User: The target is a DUF7674 domain-containing protein from Microbacteriaceae, and the binder is an 84-residue minibinder. How does the starting design sit?

Target: MRAWGGRTITKANFVLQLTQAVPEVESTVSEHLADYDELLVHLLMADLLRYATAAFADGRRDVTDRLLRFVDDSPAQGDSHIENAVSVSFVENFGAGKGETPAFLATWPDGLRADLKSQQDWRAT

Starting design: QEEKKEDKEEKEEEKKEKKREAAKLLEELAEEYSELRQGAKNGNGDEEQVREFLEKLQEIRKEVDNPVVKKMVSIMLNRLERLV

Co-folded model of the target and the binder:
Amino acid sequence: MRAWGGRTITKANFVLQLTQAVPEVESTVSEHLADYDELLVHLLMADLLRYATAAFADGRRDVTDRLLRFVDDSPAQGDSHIENAVSVSFVENFGAGKGETPAFLATWPDGLRADLKSQQDWRAT
Amino acid sequence: QEEKKEDKEEKEEEKKEKKREAAKLLEELAEEYSELRQGAKNGNGDEEQVREFLEKLQEIRKEVDNPVVKKMVSIMLNRLERLV
């Protein structure tokens, strides 16, 4: 059961919450909405992973940290579609892209790193 | 001249529509993938169901032109193939 007083992240308010926390990704979100006319959370999460990877490589640690924290917070406050998108299209996609290094992973919040480890342990069996 | 302009606009709208359709299909595939992955992790996996989904992913990858969607489908394929 979730605590009172927090905002619930829904598909309808996800874009607003994201751009308030990380104004720097506004153009990425605008391009997504222009291309698809709606929020497609799995595709956007994949774009956010790419953005965070590039921001880390560019030394933009403040942006990287805020984006990672937002993504880490989203499953606890979001519906099942948000939770699935974070796990399947952000976390599970780590390791396939250039710049997705151990140094970048070391900056990830505990929740995201635990999810990645859980997925890696499962695949090893 | 005017027909040429209208044809160009129609082709761009068709391309945008196909891109949107492919992206919406990706959303559906990713949700189905999540269910199959969860079932396998819980020891409730169904190998035949996974094989049927793998065939669907392979067919959709061949049909889809959107390179971002193709890449994400390929990631799902690579991860599920280890289960069978």

Reply: The structures and outcomes here all come from computation, and none is confirmed by experiment. The binder's first helix runs from the target's acidic D35 to E38 stretch, past H42 and N84, to E92 and W122. Its third helix adds contacts around target H42, A46, E92 and R123.

User: What does the binder edit R37H do? R37 forms a salt bridge with target E92, hydrogen-bonds to S87 and rests on W122.

Reply: Predicted affinity is far lower. No reliable placement on the target emerges. Histidine is shorter and mostly neutral, so it probably cannot replace arginine's charge pairing, and its ring may fit poorly.

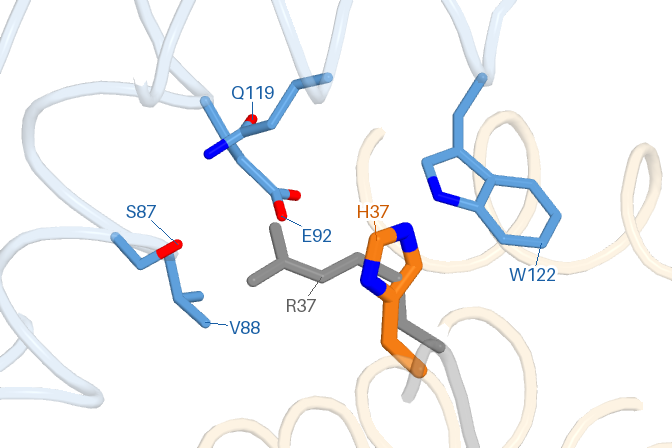
R37H near target S87, E92 and W122, with the old side chain gray, the new one orange and target residues blue. Throughout, dashed lines are the polar contacts of just the one model drawn; the text goes by what most predictions agree on, which may be fewer bonds.

User: And L26H, R37Q and R82T together? L26 touches target L43, R37 pairs with E92, and R82 lies near the similarly charged R123.

Reply: This mutant is a poorer predicted binder than the start. H26 still meets target L43 and T82 makes no lasting contact. Q37 keeps W122 but loses S87 and E92, a plausible cost, though the edits cannot be separated.

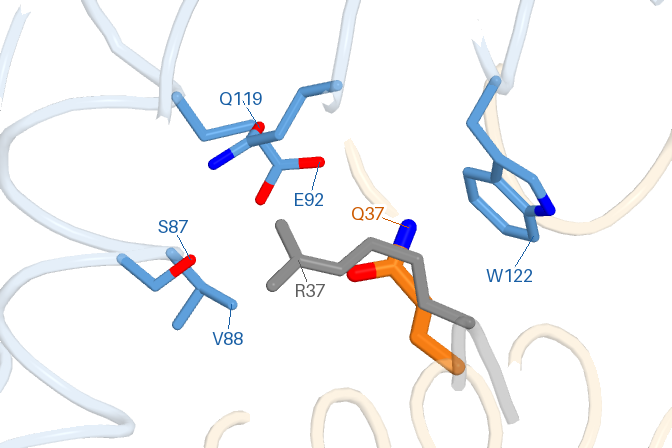
R37Q beside target S87, E92 and W122.

User: What about E27A, S34H and R79Q? E27 hydrogen-bonds to the target backbone at V41, H42 and L43, S34 bonds to N84, and R79 pairs with E92.

Reply: Computed binding goes down sharply. The binder finds no convincing position. Polar anchors change all along the interface, so no single edit can be blamed.

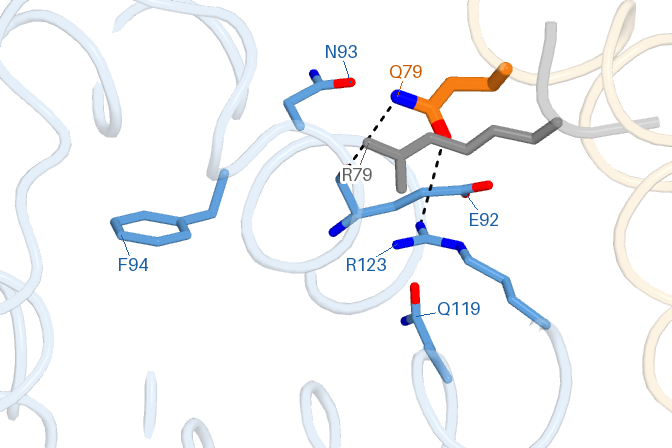
R79Q with target E92, N93 and R123.

User: Suppose E27I comes with R37Y and L83F. E27 grips the target backbone, R37 pairs with E92, and L83 leans on W122.

Reply: The result is a much poorer predicted binder. Its placement is uncertain. Isoleucine offers no side-chain hydrogen bonds and tyrosine no positive charge, and extra hydrophobic bulk apparently does not compensate.

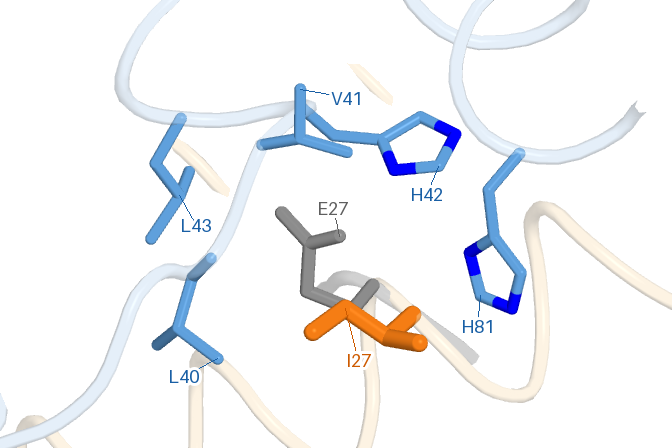
E27I next to target V41, H42 and L43.

User: What does E27T do alone? Besides its backbone bonds, E27 lies against target L40, V41 and H42.

Reply: Predicted affinity ends up far lower, with no trustworthy arrangement of the complex. A carboxylate suits exposed backbone NH groups near the start of a helix, which is likely what the target offers here. Threonine is probably too short and lacks the charge.

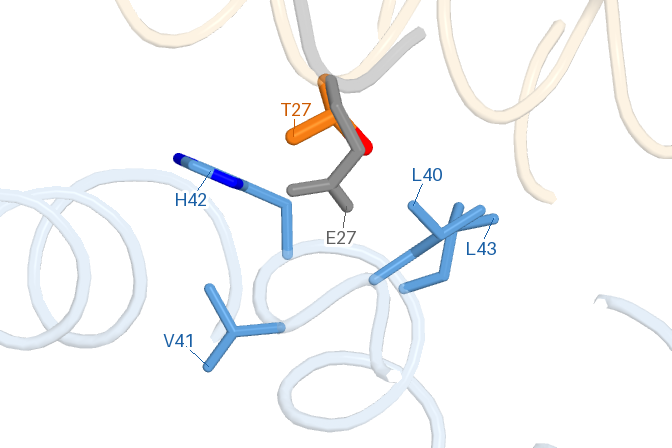
E27T facing target L40, V41, H42 and L43.

User: How about E31Y, K41A and I75N? E31 hydrogen-bonds to target H42 and N84, K41 rests on W122, and I75 grazes N93.

Reply: Computed binding goes down a long way. Y31 bonds to target H81 instead and N75 bonds to N93, while A41 hardly reaches W122. Binder E27 also loses its bond to target L43. The new bonds seem not to repay those lost.

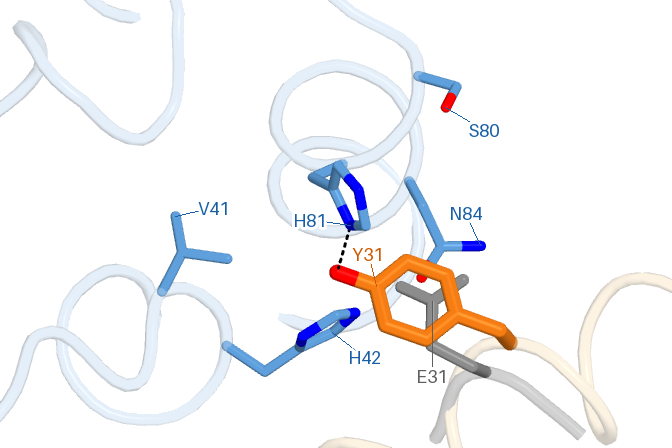
E31Y among target H42, H81 and N84.

User: And K16H, Y33A and L83F? K16 bonds to target A34 and pairs with D37, Y33 covers V88 and bonds to E92, and L83 touches W122.

Reply: This is a far poorer predicted binder, with no dependable docked structure. Removing the tyrosine's ring and hydroxyl is a plausible cause, but that edit is not isolated.

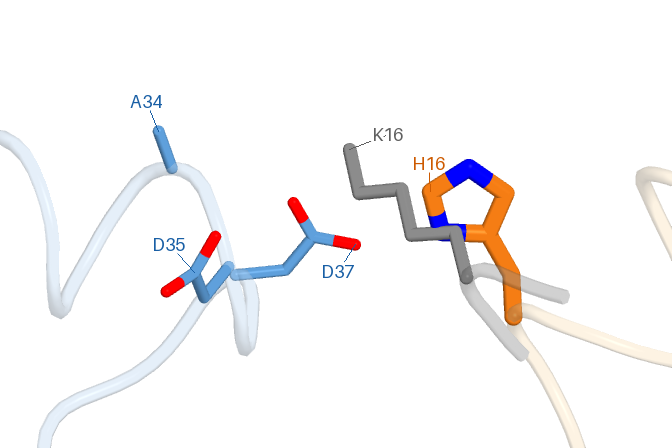
K16H near target A34, D35 and D37.

User: What happens with A30V, K41M and V68I? A30 sits against target H42, K41 against W122, and V68 just brushes L43 and R50.

Reply: Predicted affinity is lower. V30 adds a contact with target V88, M41 stays on W122, and I68 remains marginal. These contacts do not explain the drop.

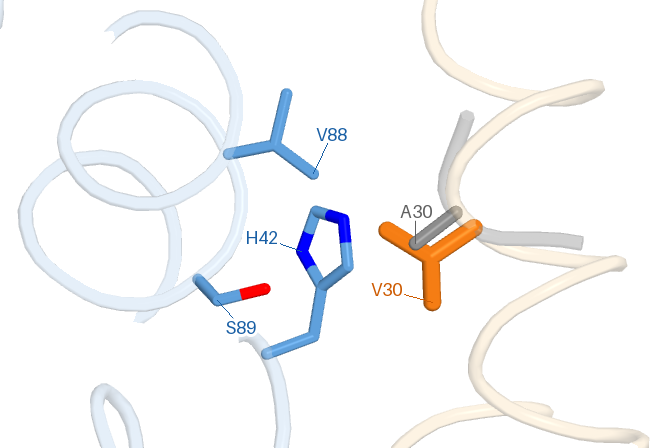
A30V with target H42, V88 and S89.

User: What about K16V by itself? K16 has that salt bridge with target D37 and a bond to the A34 backbone.

Reply: Computed binding is essentially unchanged, so the start remains the best design so far. V16 loses touch with the target, but binder R20 picks up the A34 bond and already pairs with D37, which may make K16 dispensable.

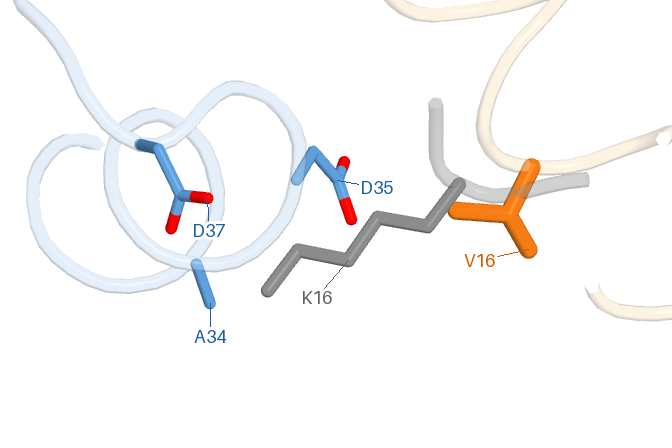
K16V beside target A34, D35 and D37.

User: Take K24I, E31R and R37L. K24 pairs with target E38, E31 bonds to H42 and N84, and R37 pairs with E92.

Reply: Together they make a poorer predicted binder. It shifts on the target, I24 and R31 make only glancing contacts, and L37 keeps just W122. Losing salt bridges to this acidic surface probably contributes.

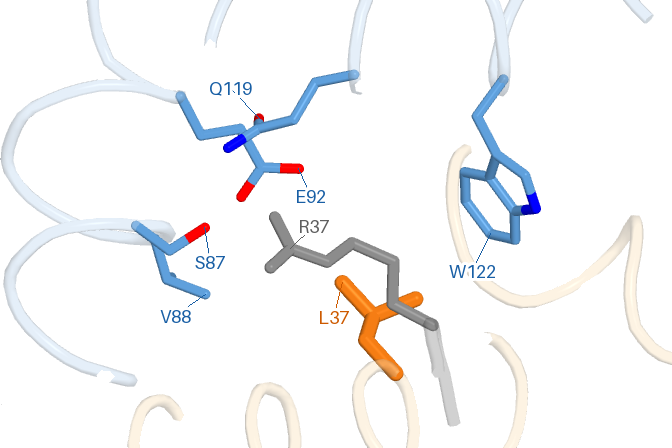
R37L near target S87, E92 and W122.

User: And E27D? E27 holds the target backbone from V41 to L43.

Reply: Predicted affinity is higher, and this mutant becomes the best design so far, the base for further edits. D27 keeps the bonds to target V41 and H42, though not L43. Farther along, binder K41 gains hydrogen bonds to target W122 and T125. The shorter carboxylate may preserve the anchor while letting the helix seat better.

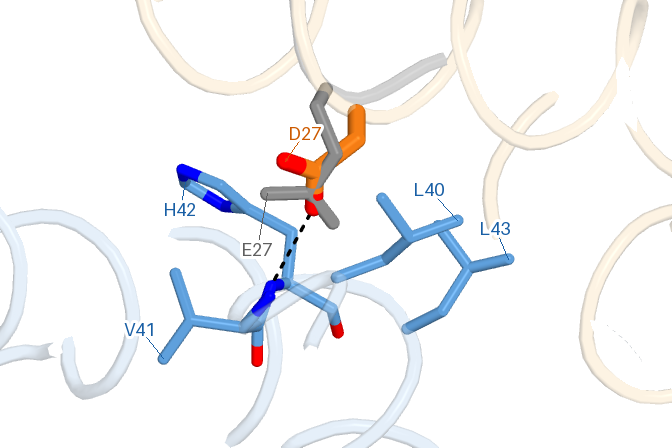
E27D against target L40, V41, H42 and L43.

User: On that base, what does M72V do? M72 reaches target H42, L43 and A46.

Reply: Computed binding goes down. V72 has no steady partner, the binder moves, and its L26 leaves target L43. Valine seems too short to fill the space methionine occupies.

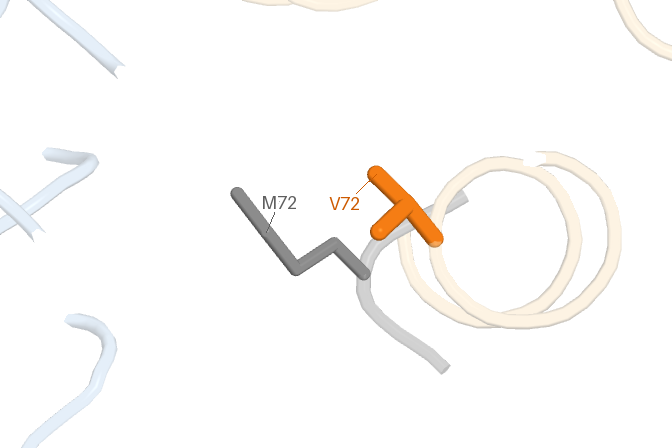
M72V, with the old binder laid onto the new pose and no target residue close enough to draw.

User: What about K41V? K41 now lies on target W122 and bonds to its backbone and to T125.

Reply: The mutant is a poorer predicted binder than the best design so far. The valine still touches target W122 but makes no hydrogen bonds. This spot likely rewards lysine's long stem and polar tip together.

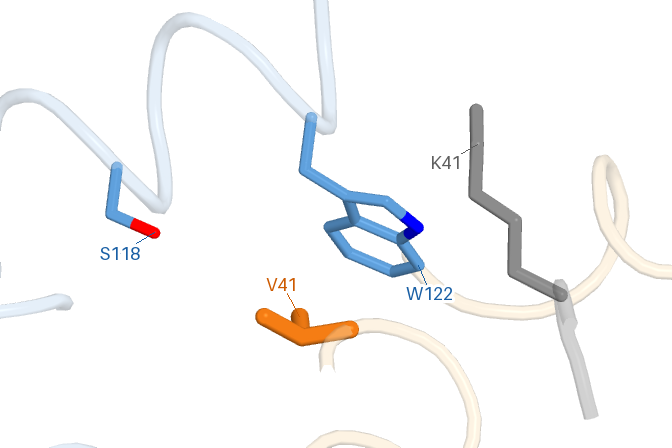
K41V near target S118 and W122, with the old binder laid onto the new pose.

User: And L26I, R37T and R82V? L26 touches target L43, R37 engages E92 and W122, and R82 sits near R123.

Reply: Predicted affinity comes out lower. I26 keeps target L43, V82 has no regular contact, and T37 keeps W122 but not E92. Every mutant replacing R37 so far fares worse, suggesting its salt bridge matters, although only R37H stands alone.

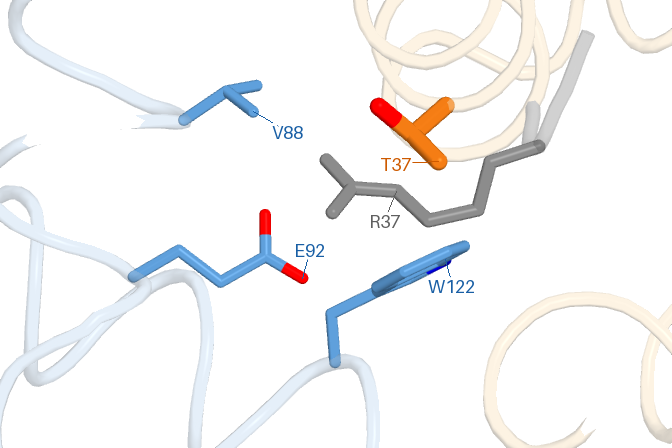
R37T with target V88, E92 and W122.

User: How does K24L fare? K24 lies along target E38 and L40 and forms a salt bridge with E38.

Reply: Computed binding goes down steeply. L24 retains only target L40, and although binder R20 takes up E38, binder E31 and K41 lose hydrogen bonds. The lysine may help hold the whole helix in register. Lost charge alone may not explain the size, since the mutant containing K24I suffers less.

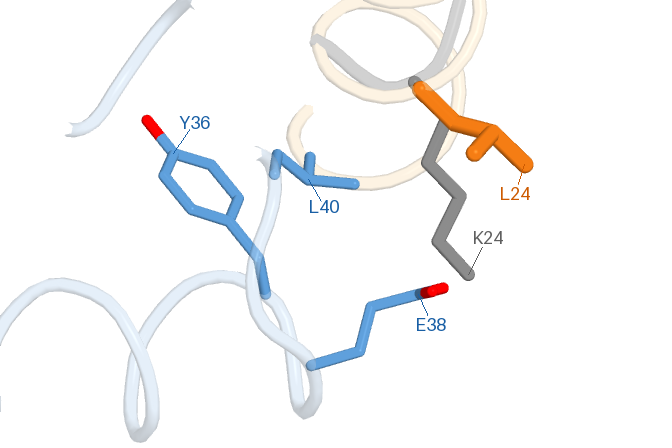
K24L beside target Y36, E38 and L40.

User: What does A23F do? A23 sits against target Y36.

Reply: It gives a poorer predicted binder. F23 touches target Y36 and L43, but the binder shifts and its K41 loses the bonds to W122 and T125. The large ring probably gains local contact at the expense of the overall fit.

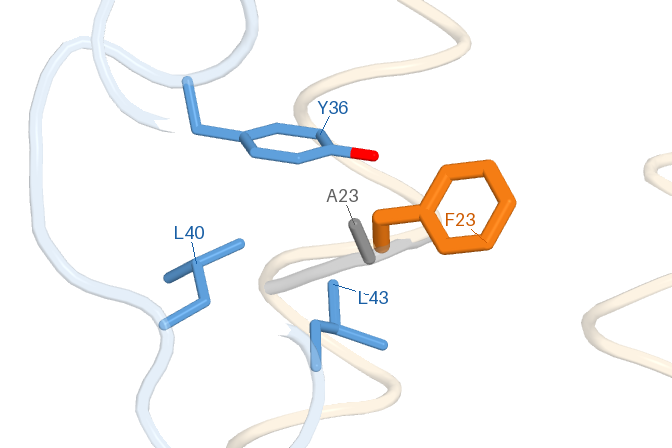
A23F among target Y36, L40 and L43.

User: What about E3G, M76K and R79H? E3 and M76 have no steady target contact, while R79 pairs with target E92 and lies against R123.

Reply: Computed binding goes up, and all these edits carry forward with E27D in the best design so far. K76 bonds to the target's V88 backbone. H79 bonds to E92 and touches R123, presumably with less repulsion than arginine. G3 contacts nothing. The new bond and the eased repulsion could both help, but neither is isolated.

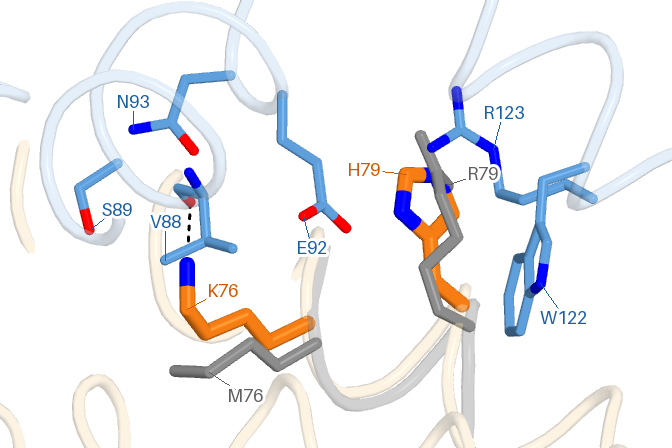
R79H and M76K with target V88, E92 and R123.

User: And E2F? E2 has no regular contact with the target.

Reply: Predicted affinity stays about the same, and the edit is not kept. F2 makes no lasting contact either, probably because this end of the helix lies away from the interface.

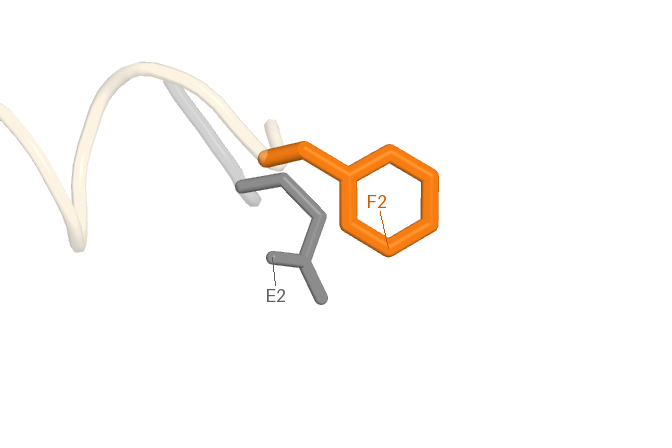
E2F, with no target residue close enough to draw.

User: Which design is best overall?

Reply: The one carrying E3G, E27D, M76K and R79H. It is a far better predicted binder than the start, with a confidently modelled interface.

Final design: QEGKKEDKEEKEEEKKEKKREAAKLLDELAEEYSELRQGAKNGNGDEEQVREFLEKLQEIRKEVDNPVVKKMVSIKLNHLERLV

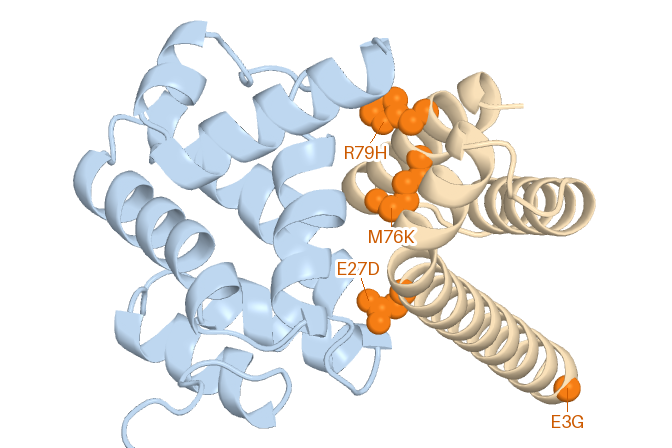
The whole final complex, with the target pale blue, the binder pale orange and side chains that differ from the start as orange spheres.

User: What does this target want from a binder?

Reply: The predictions favor a carboxylate at binder position 27, preferably aspartate, against the target backbone at V41 and H42. They favor long, positive side chains along the same helix: K24 for target E38, R37 for E92 and W122, and K41 for W122 and T125. Position 23 does better small against target Y36, and position 72 with a long hydrophobic side chain reaching H42 and L43.

Support is less direct for binder E31 near target H42 and H81, Y33 on V88 and E92, and K76 and H79 near V88 and E92, since these change only in combination. Binder positions 2 and 16 appear tolerant.

The predictions argue against removing the carboxylate at 27, trading the charges at 24, 37 or 41 for neutral side chains, enlarging 23 or shortening 72. Added hydrophobic contact is not expected to make up for those polar anchors.